A site made entirely of loops poses a mixed chemical problem: aliphatic side chains lie beside charged ones and exposed backbone groups, and a binder must suit them all. The target here is a DZANK-type domain-containing protein from the FCB group, and the binder is an antibody Fv. All structures and effects on binding are computed predictions, not laboratory measurements.

Target: MKKEVTDQKYKICPNCSFFCSISESDEYCSLCGAKLIDICLNCGESITNPYAQFCKYCGAQYPGRKKDEKKSKREMKF

Starting Fv: VH: DVQLVESGGGLVQPGGSLRLSCTVSGITRGKYYMTWVRQAPGKGLEYIGYIDDDGSTNYADSVKGRFTISKDTSKNTVYLQMNSLRAEDTAVYYCAREFEGYNFFNLWGQGTLVTVSS VL: DIQMTQSPSTLSASVGDRVTITCQSSQNLPSPELFSWYQQKPGKAPKLLIYWASILDSGVPSRFSGSGSGTEFTLTISSLQPDDFATYYCAGKDSLGRTTFGQGTKLEIK

Predicted complex (target, then binder):
């Protein structure tokens, strides 16, 4: 029997840290109102870890993953 | 890294034809549109047309009937066939990617220059 | 057809200034998700700056912001830097999936 790993897919807020399962009806972030994204904007792959800061397939940074204020401040000070 | 690379630009006489290519390199998944955008020297950006994931196309009125967009998915390449070229078609031609339903161009090629001169 | 009209066409400003560029659509855009801003430097391809009217693309400095809905949209640079010398284009998408760009705003550093 072939063992298959079924990854759960998510939508994330590009503006804040909100996320939900792809199966939820949410189209907009319930915390800040931004439209949710369900793919890596660089390579188009589905989002399977809503806590990740980077796409596991192409390494591009997901938007809205600002759990570290020091990282966020560094990007803003640019 | 995902990249778009345009090719096929050059010098062509009025009334002539030229085919441009836009090749996607790197990892890209999902459904997306490929759009051609041109920029005449010293001028702004002008929408030309798109091809969606299903192969449906749409064209700006300025090129309708003269330009045709097609694709070869086995080569990850989109084409712009330009016929009946005019001096006002002189421009840098860009391809740009838009994921279906996202409505913005977050990946652009470097552009290829087409010069239409008698 | 949608027409996108930017103002001003050319803007001269000093480092540190707050700069605002406006874009007006001839037709109501039913969603801010149809509106975006692009930056272009000489000899380079355009670069996405802001999508869905107000969301910064990755790597875009926080001094950039966008707002607006319907027929009027704005791009603001809160403290102009030398790297911001460029031409800026707005874009709106119509119901047929066609994109119309504004005519551009050339931002010149005094």

Binder residues carry H: or L: for the heavy or light chain, numbered sequentially along each chain; target residues have no prefix. Each variant is built on the incumbent, the best design so far, and compared with it.

Variant 1 is H:G30A/H:G101R/L:E33Y. The glycines graze Gly44 and Lys35, respectively, while L:Glu33 in CDR-L1 hydrogen-bonds to Tyr28 and forms a salt bridge with Lys35. Given these substitutions, the binder is predicted to bind about as well, and the incumbent stays. L:Tyr33 keeps only packing against those partners, and H:Ala30 rests on Ile39 and Gly44. The polar contacts may be dispensable, or the new packing may offset their loss.

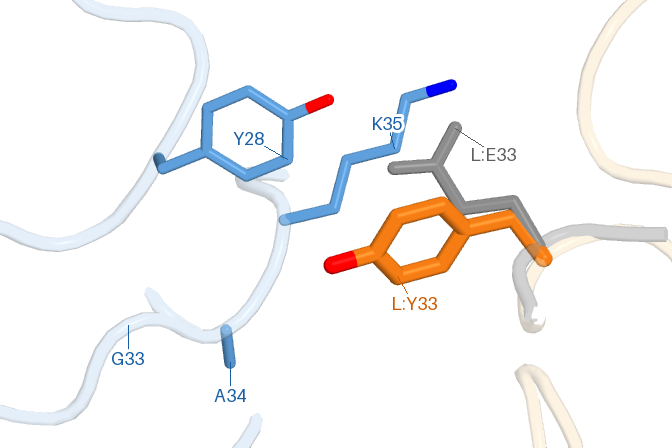
L:E33Y near Tyr28 and Lys35, with the old side chain gray, the new one orange and target residues blue. Each close-up shows one of several predicted models, with close polar atoms joined by dashes; the discussion ignores those that don't recur across predictions.

Variant 2 is H:R29N/H:R97H/H:F99I. H:Arg29 in CDR-H1 pairs with Glu45 and bonds backbone to backbone with Cys43. In CDR-H3, H:Arg97 hydrogen-bonds to the Leu41 and Asn42 backbone, and H:Phe99 covers Ile39, Leu41 and Gly44. In silico, the set should lower affinity sharply. No reliable pose emerges, perhaps because several holds on one loop change together.

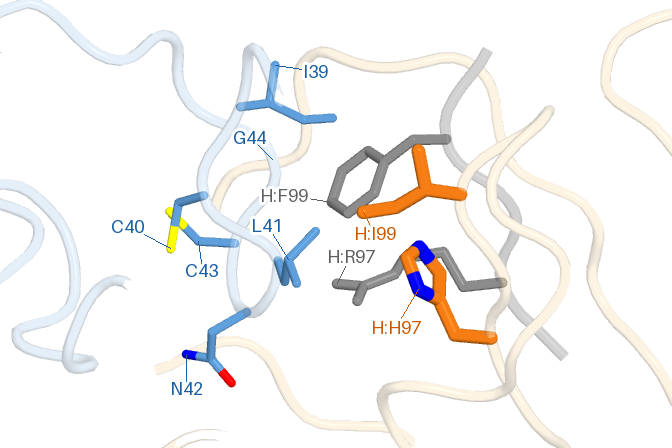
H:F99I and H:R97H beside the target stretch from Ile39 to Gly44.

Variant 3 is H:F104V/H:N106I/L:W52Q. In CDR-H3, H:Phe104 packs against Leu41 and H:Asn106 bonds to its backbone; L:Trp52 in CDR-L2 spans Pro14, Lys35 and Ile37. The combination appears detrimental to predicted binding. H:Val104 loses contact, and L:Gln52 holds only Lys35, adding a backbone bond. H:Ile106 meets Leu41, but H:Arg97 loses its bond there. Reduced aromatic coverage plausibly outweighs new contacts elsewhere.

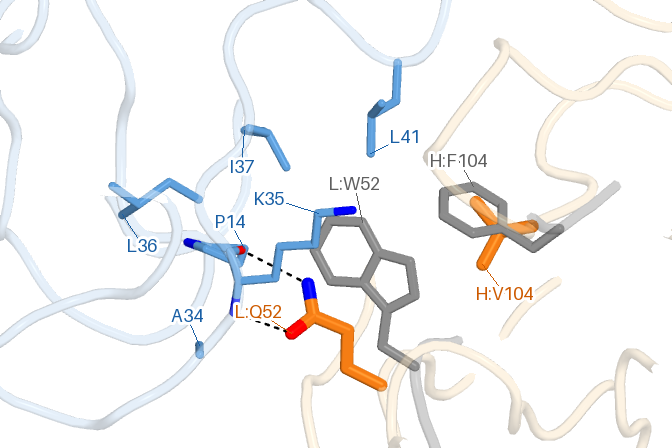
L:W52Q and H:F104V with Pro14, Lys35, Ile37 and Leu41.

Variant 4, H:R97P/H:G101H/H:F104V, replaces the backbone-binding arginine, the glycine near Lys35 and a phenylalanine on Leu41. By prediction, it may render the binder far less potent than the incumbent. Neither H:Pro97 nor H:Val104 keeps steady contact, although H:Thr28 gains bonds to Cys43 and Glu45. Proline cannot donate arginine's hydrogen bonds and might also distort CDR-H3.

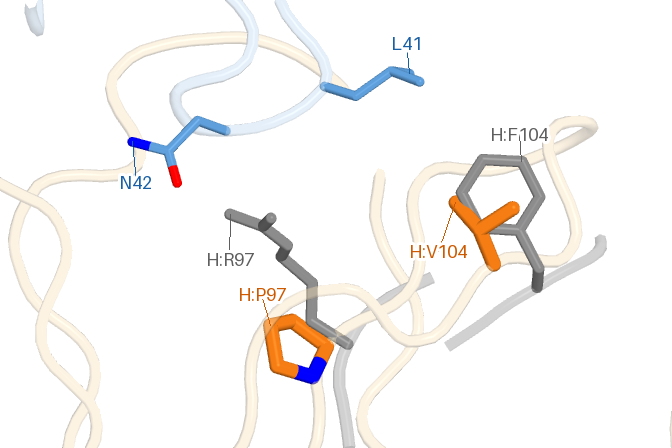
H:R97P and H:F104V with Leu41 and Asn42.

Variant 5 is H:Y102I/H:F104I/H:N106W/L:S58N. H:Tyr102 in CDR-H3 lies across Ile37, Ile39 and Leu41 and bonds to the side chain and backbone of Asp38. H:Phe104 and H:Asn106 engage Leu41, and L:Ser58 in CDR-L2 brushes Gln61. Against the incumbent, the modelled hold is looser. H:Ile102 retains only Leu41, H:Ile104 scarcely reaches it, and H:Arg97 loses its Leu41 bond. Packing by H:Trp106 and bonds from L:Asn58 to the backbone around Gln61 apparently cannot compensate.

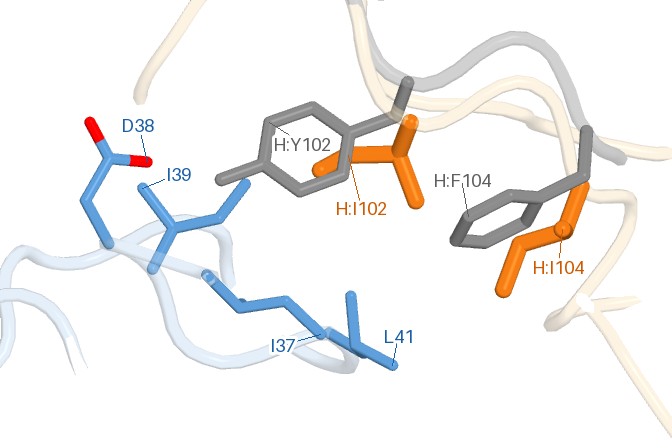
H:Y102I and H:F104I with Ile37, Asp38, Ile39 and Leu41.

Variant 6, H:F104L/L:E33Y/L:Y51L, changes the glutamate at Tyr28 and Lys35 and two rings on Leu41, H:Phe104 and framework residue L:Tyr51. Its expected effect is to reduce binding. H:Leu104 only grazes Leu41, L:Leu51 has no stable contact, and L:Tyr33 packs against Lys35 alone. Leucine seems to lack the reach of the rings.

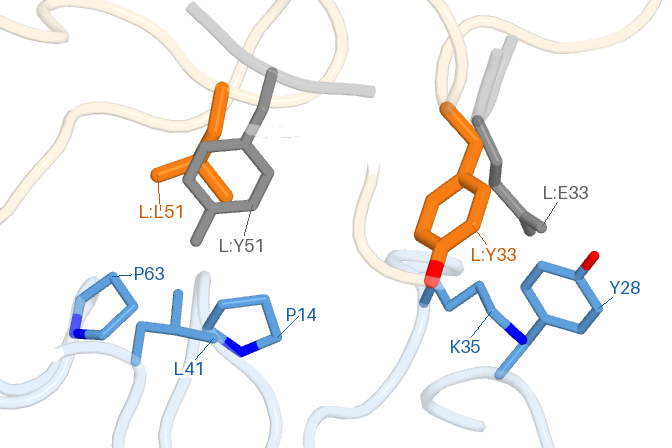
L:E33Y and L:Y51L with Pro14, Tyr28, Lys35, Leu41 and Pro63.

Variant 7 is H:I27T/H:F104L/L:Y51G/L:S58G. H:Ile27 in CDR-H1 rests on Cys43, both aromatics on Leu41, and the serine near Gln61. With these substitutions, the binder is predicted to bind worse. The replacements make glancing contact at most, and the Lys35 salt bridge disappears. L:Trp52 trades Lys35 for Leu41, perhaps shifting toward the vacated space.

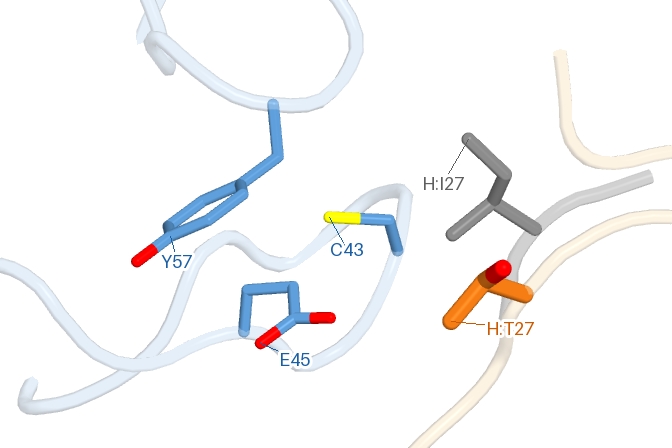
H:I27T with Cys43, Glu45 and Tyr57.

Variant 8, H:I27G/H:N106R/L:E33M, alters the contacts with Cys43, the Leu41 backbone, and Tyr28 and Lys35, respectively. In silico, it should lower affinity. H:Gly27 hardly meets Cys43, and L:Met33 keeps only Lys35 packing. H:Arg106 lies against Leu41 while H:Arg97 loses its bond there, as in the variants with isoleucine or tryptophan at H:106. Bulk at this position may disturb that bond.

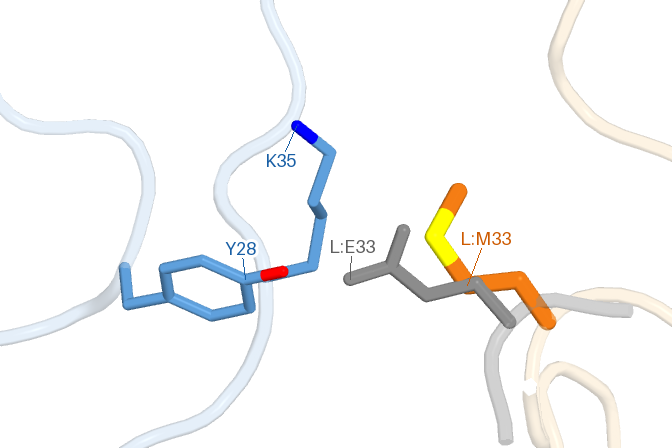
L:E33M with Tyr28 and Lys35.

Variant 9 is H:I27K/H:G30N/H:G101A/L:S58G. The isoleucine packs against Cys43; the others skim Gly44, Lys35 and Gln61. The set appears inconsequential for predicted binding and is not kept. H:Asn30 gains a bond to the Gly44 backbone, while the rest touch lightly or not at all. These peripheral positions seem tolerant.

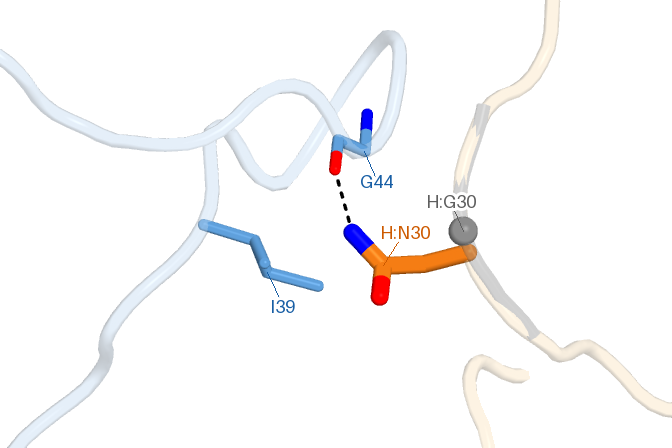
H:G30N with Ile39 and Gly44.

Variant 10, H:F99H/H:Y102F/L:S58T, changes both rings over Ile39 and Leu41 and the serine by Gln61. The prediction is that it may leave the binder less potent. H:Phe102 preserves the packing but, lacking a hydroxyl, drops the Asp38 bonds. H:His99 bonds to the Leu41 backbone but leaves Gly44, H:Arg97 loses its Leu41 bond, and L:Thr58 meets Gln61. The missing polar contacts are a plausible cost.

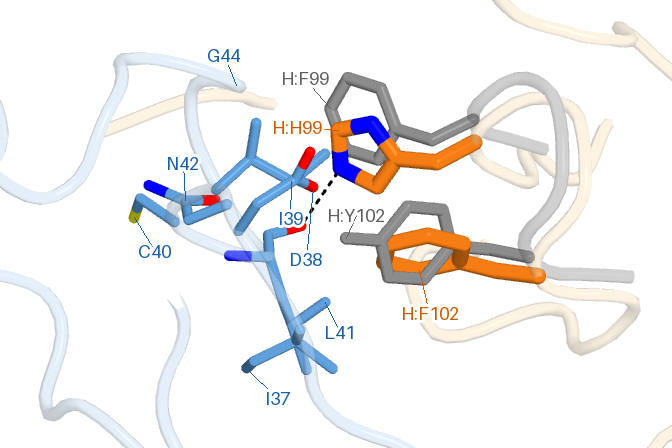
H:Y102F and H:F99H with Ile37, Asp38, Ile39, Leu41 and Gly44.

Variant 11, H:F99M/L:Y51W/L:S58R, replaces two aromatics touching Leu41 and, again, the serine near Gln61. Judged against the incumbent, its computed hold is much looser. H:Met99 keeps only Ile39, L:Arg58 makes faint contacts, and L:Glu33 loses its Tyr28 bond. L:Trp51 reaches Pro14, Ile37, Leu41 and Pro63, but its bulk may be disruptive, or the ring at H:99 may matter more.

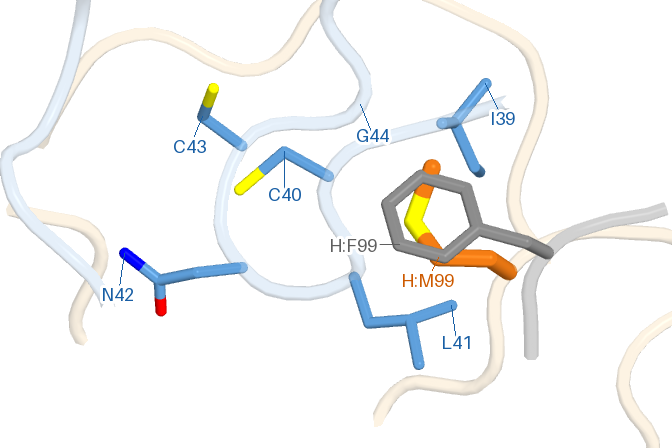
H:F99M beside Ile39 through Gly44.

Variant 12 is H:I27E/H:Y102I/H:F104Y, at residues contacting Cys43, the patch around Asp38, and Leu41. Given this set, the binder is expected to bind far worse. The pose is too uncertain to assign contacts, though an isoleucine side chain cannot reproduce tyrosine's hydrogen bonds.

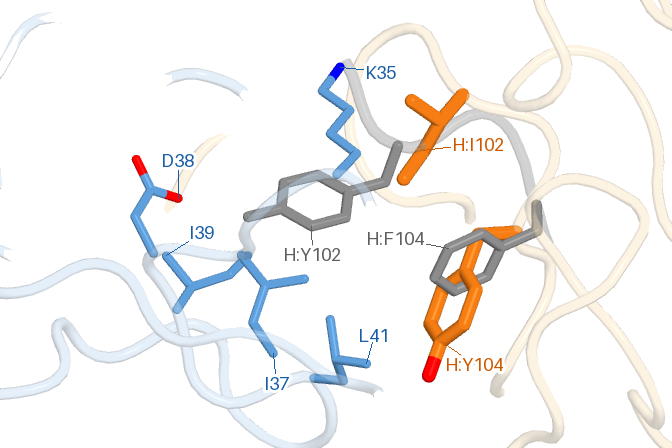
H:Y102I and H:F104Y, laid onto the earlier design's pose, with Ile37, Asp38, Ile39 and Leu41.

Variant 13 is H:T28V/H:F99V/L:E33W/L:W52V. H:Thr28 in CDR-H1 brushes Cys43, H:Phe99 covers the Leu41 loop, and both light-chain residues contact Lys35. In silico, affinity should fall steeply. No dependable pose results; shrinking two aromatics to valine probably removes much of the packing surface.

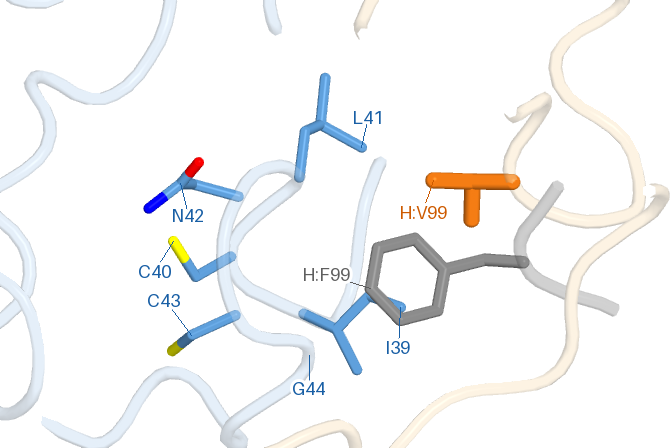
H:F99V beside Ile39 through Gly44.

Variant 14, H:G30S/H:Y102H/L:Y51K, changes the glycine near Gly44 and both tyrosines on Leu41. It appears strongly detrimental to predicted binding. The complex cannot be placed with confidence, so contacts offer no explanation, although lysine's charge may suit this nonpolar patch poorly.

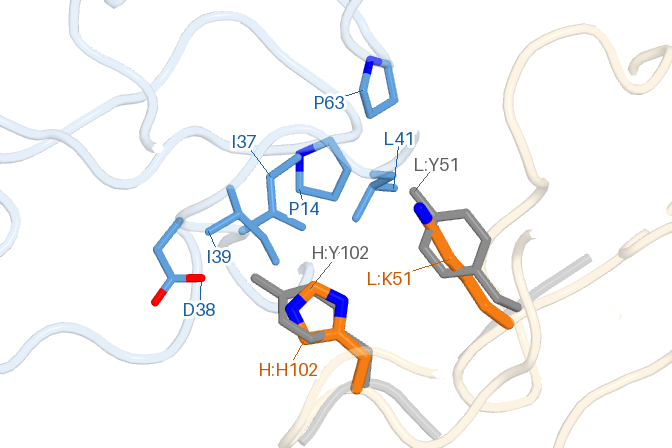
H:Y102H and L:Y51K with Pro14, Asp38, Leu41 and Pro63.

Variant 15 is H:I27Q/L:L34Y/L:Y51F. H:Ile27 touches Cys43, L:Tyr51 touches Leu41, and L:Leu34 in CDR-L1 has no steady partner. As modelled, the set may make the binder more potent, and it becomes the incumbent. L:Phe51 contacts Pro14 and Pro63 as well as Leu41, and L:Ser58 now packs against Gln61 and bonds to its backbone. H:Gln27 only skims Cys43, and L:Tyr34 remains unengaged. Losing the hydroxyl may let the L:51 ring settle among nonpolar residues, though that substitution is not tested alone.

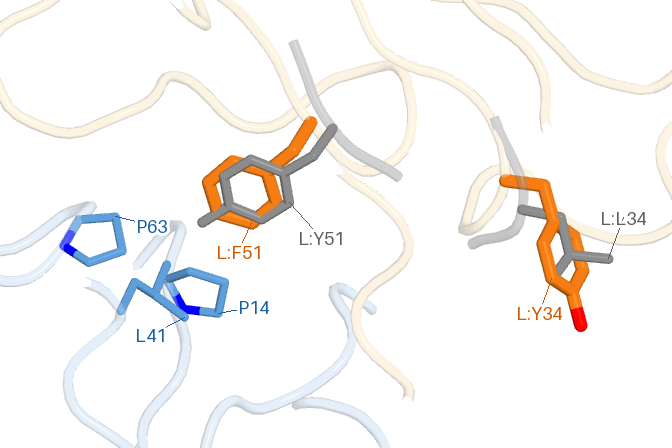
L:Y51F and L:L34Y with Pro14, Leu41 and Pro63.

Variant 16 is H:F99W/L:P30S/L:L96S. H:Phe99 covers Ile39, Leu41 and Gly44; L:Pro30 in CDR-L1 and L:Leu96 in CDR-L3 lack stable contacts. The expected effect is to improve binding, and all three carry forward. H:Trp99 keeps the old packing, adds Cys43 and bonds to the Leu41 backbone, while neither serine engages the target. Indole's broader face and NH donor offer a likely explanation, but the serines could act indirectly.

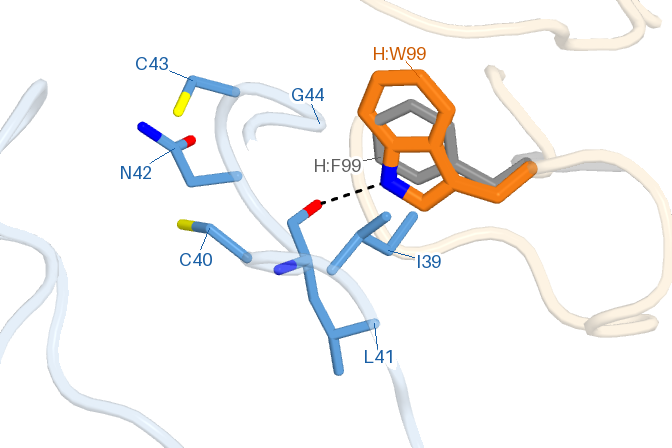
H:F99W beside Ile39 through Gly44.

Variant 17 is H:R97S/H:Y102K/L:I55P/L:S58T. The arginine bonds to Leu41 and Asn42, the tyrosine to Asp38 and the serine to Gln61, while L:Ile55 in CDR-L2 rests on Pro14 and Asn15. Against the incumbent, the predicted hold is far looser. No trustworthy pose remains, consistent with removing two CDR-H3 anchors, though the light-chain changes may contribute.

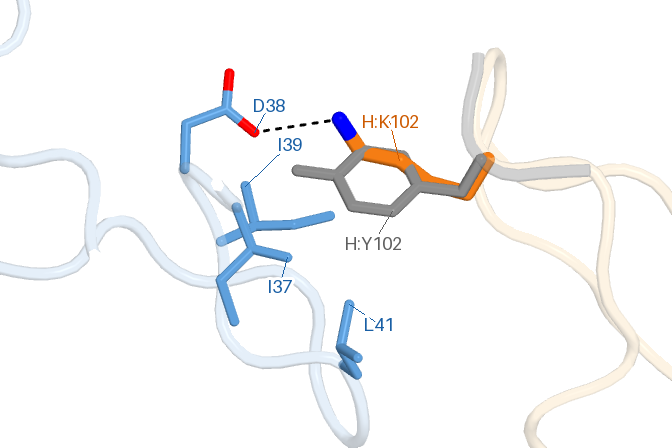
H:Y102K with Ile37, Asp38, Ile39 and Leu41.

Variant 18 is H:Y33I/H:E100R/H:N106T/L:Y34T, spread over CDR-H1, CDR-H3 and CDR-L1. Only H:Asn106 has a steady contact, its bond to the Leu41 backbone. Given these substitutions, the binder is predicted to bind better, and the variant becomes the incumbent. H:Thr106 merely grazes Leu41, the other three remain unengaged, and the salt bridge from L:Glu33 to Lys35 is lost. The contacts do not explain the gain.

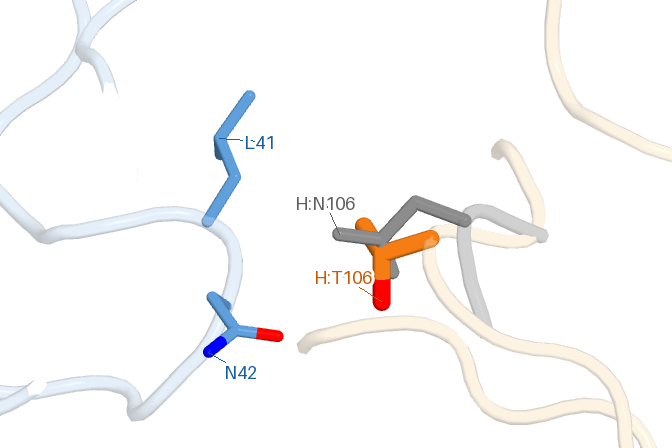
H:N106T with Leu41 and Asn42.

Variant 18 is the best design overall, with a confidently modelled interface and predicted binding far better than the start. It accumulates H:I27Q/H:Y33I/H:F99W/H:E100R/H:N106T and L:P30S/L:L34T/L:Y51F/L:L96S.

Final Fv: VH: DVQLVESGGGLVQPGGSLRLSCTVSGQTRGKYIMTWVRQAPGKGLEYIGYIDDDGSTNYADSVKGRFTISKDTSKNTVYLQMNSLRAEDTAVYYCAREWRGYNFFTLWGQGTLVTVSS VL: DIQMTQSPSTLSASVGDRVTITCQSSQNLSSPETFSWYQQKPGKAPKLLIFWASILDSGVPSRFSGSGSGTEFTLTISSLQPDDFATYYCAGKDSSGRTTFGQGTKLEIK

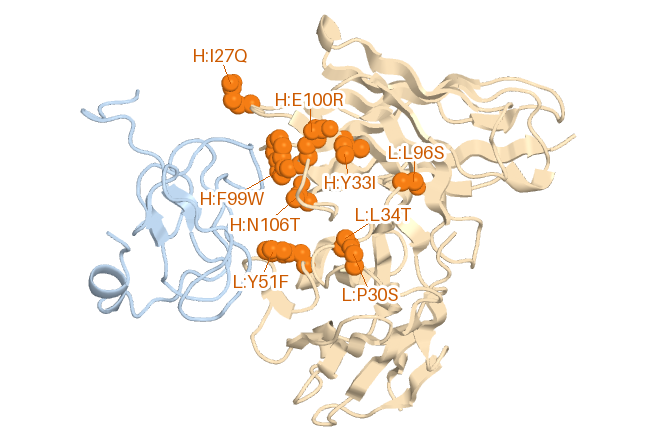
The whole final complex, with the target pale blue, the binder pale orange and side chains that differ from the start as orange spheres.

The predictions favor aromatic rings around Leu41, combined with hydrogen bonds to its loop. Because substitutions come in groups, each positional preference is an inference. On the heavy chain, H:Trp99 supplies broad packing and a backbone bond, H:Tyr102 covers Ile37 and Ile39 while bonding to Asp38, and H:Phe104 rests on Leu41. H:Arg97 holds the Leu41 and Asn42 backbone, and H:Arg29 pairs with the backbone of Cys43. On the light chain, L:Phe51 fits among Pro14, Leu41 and Pro63, L:Trp52 spans Pro14 and Lys35 through Ile37, and L:Ile55 and L:Ser58 line the edge.

The predictions disfavor replacing those rings with aliphatic or charged side chains, removing H:Arg97 or the H:Tyr102 hydroxyl, and putting bulk at H:106, where asparagine or threonine is accommodated. They leave more freedom at H:27 and H:30, and they do not require a salt bridge to Lys35.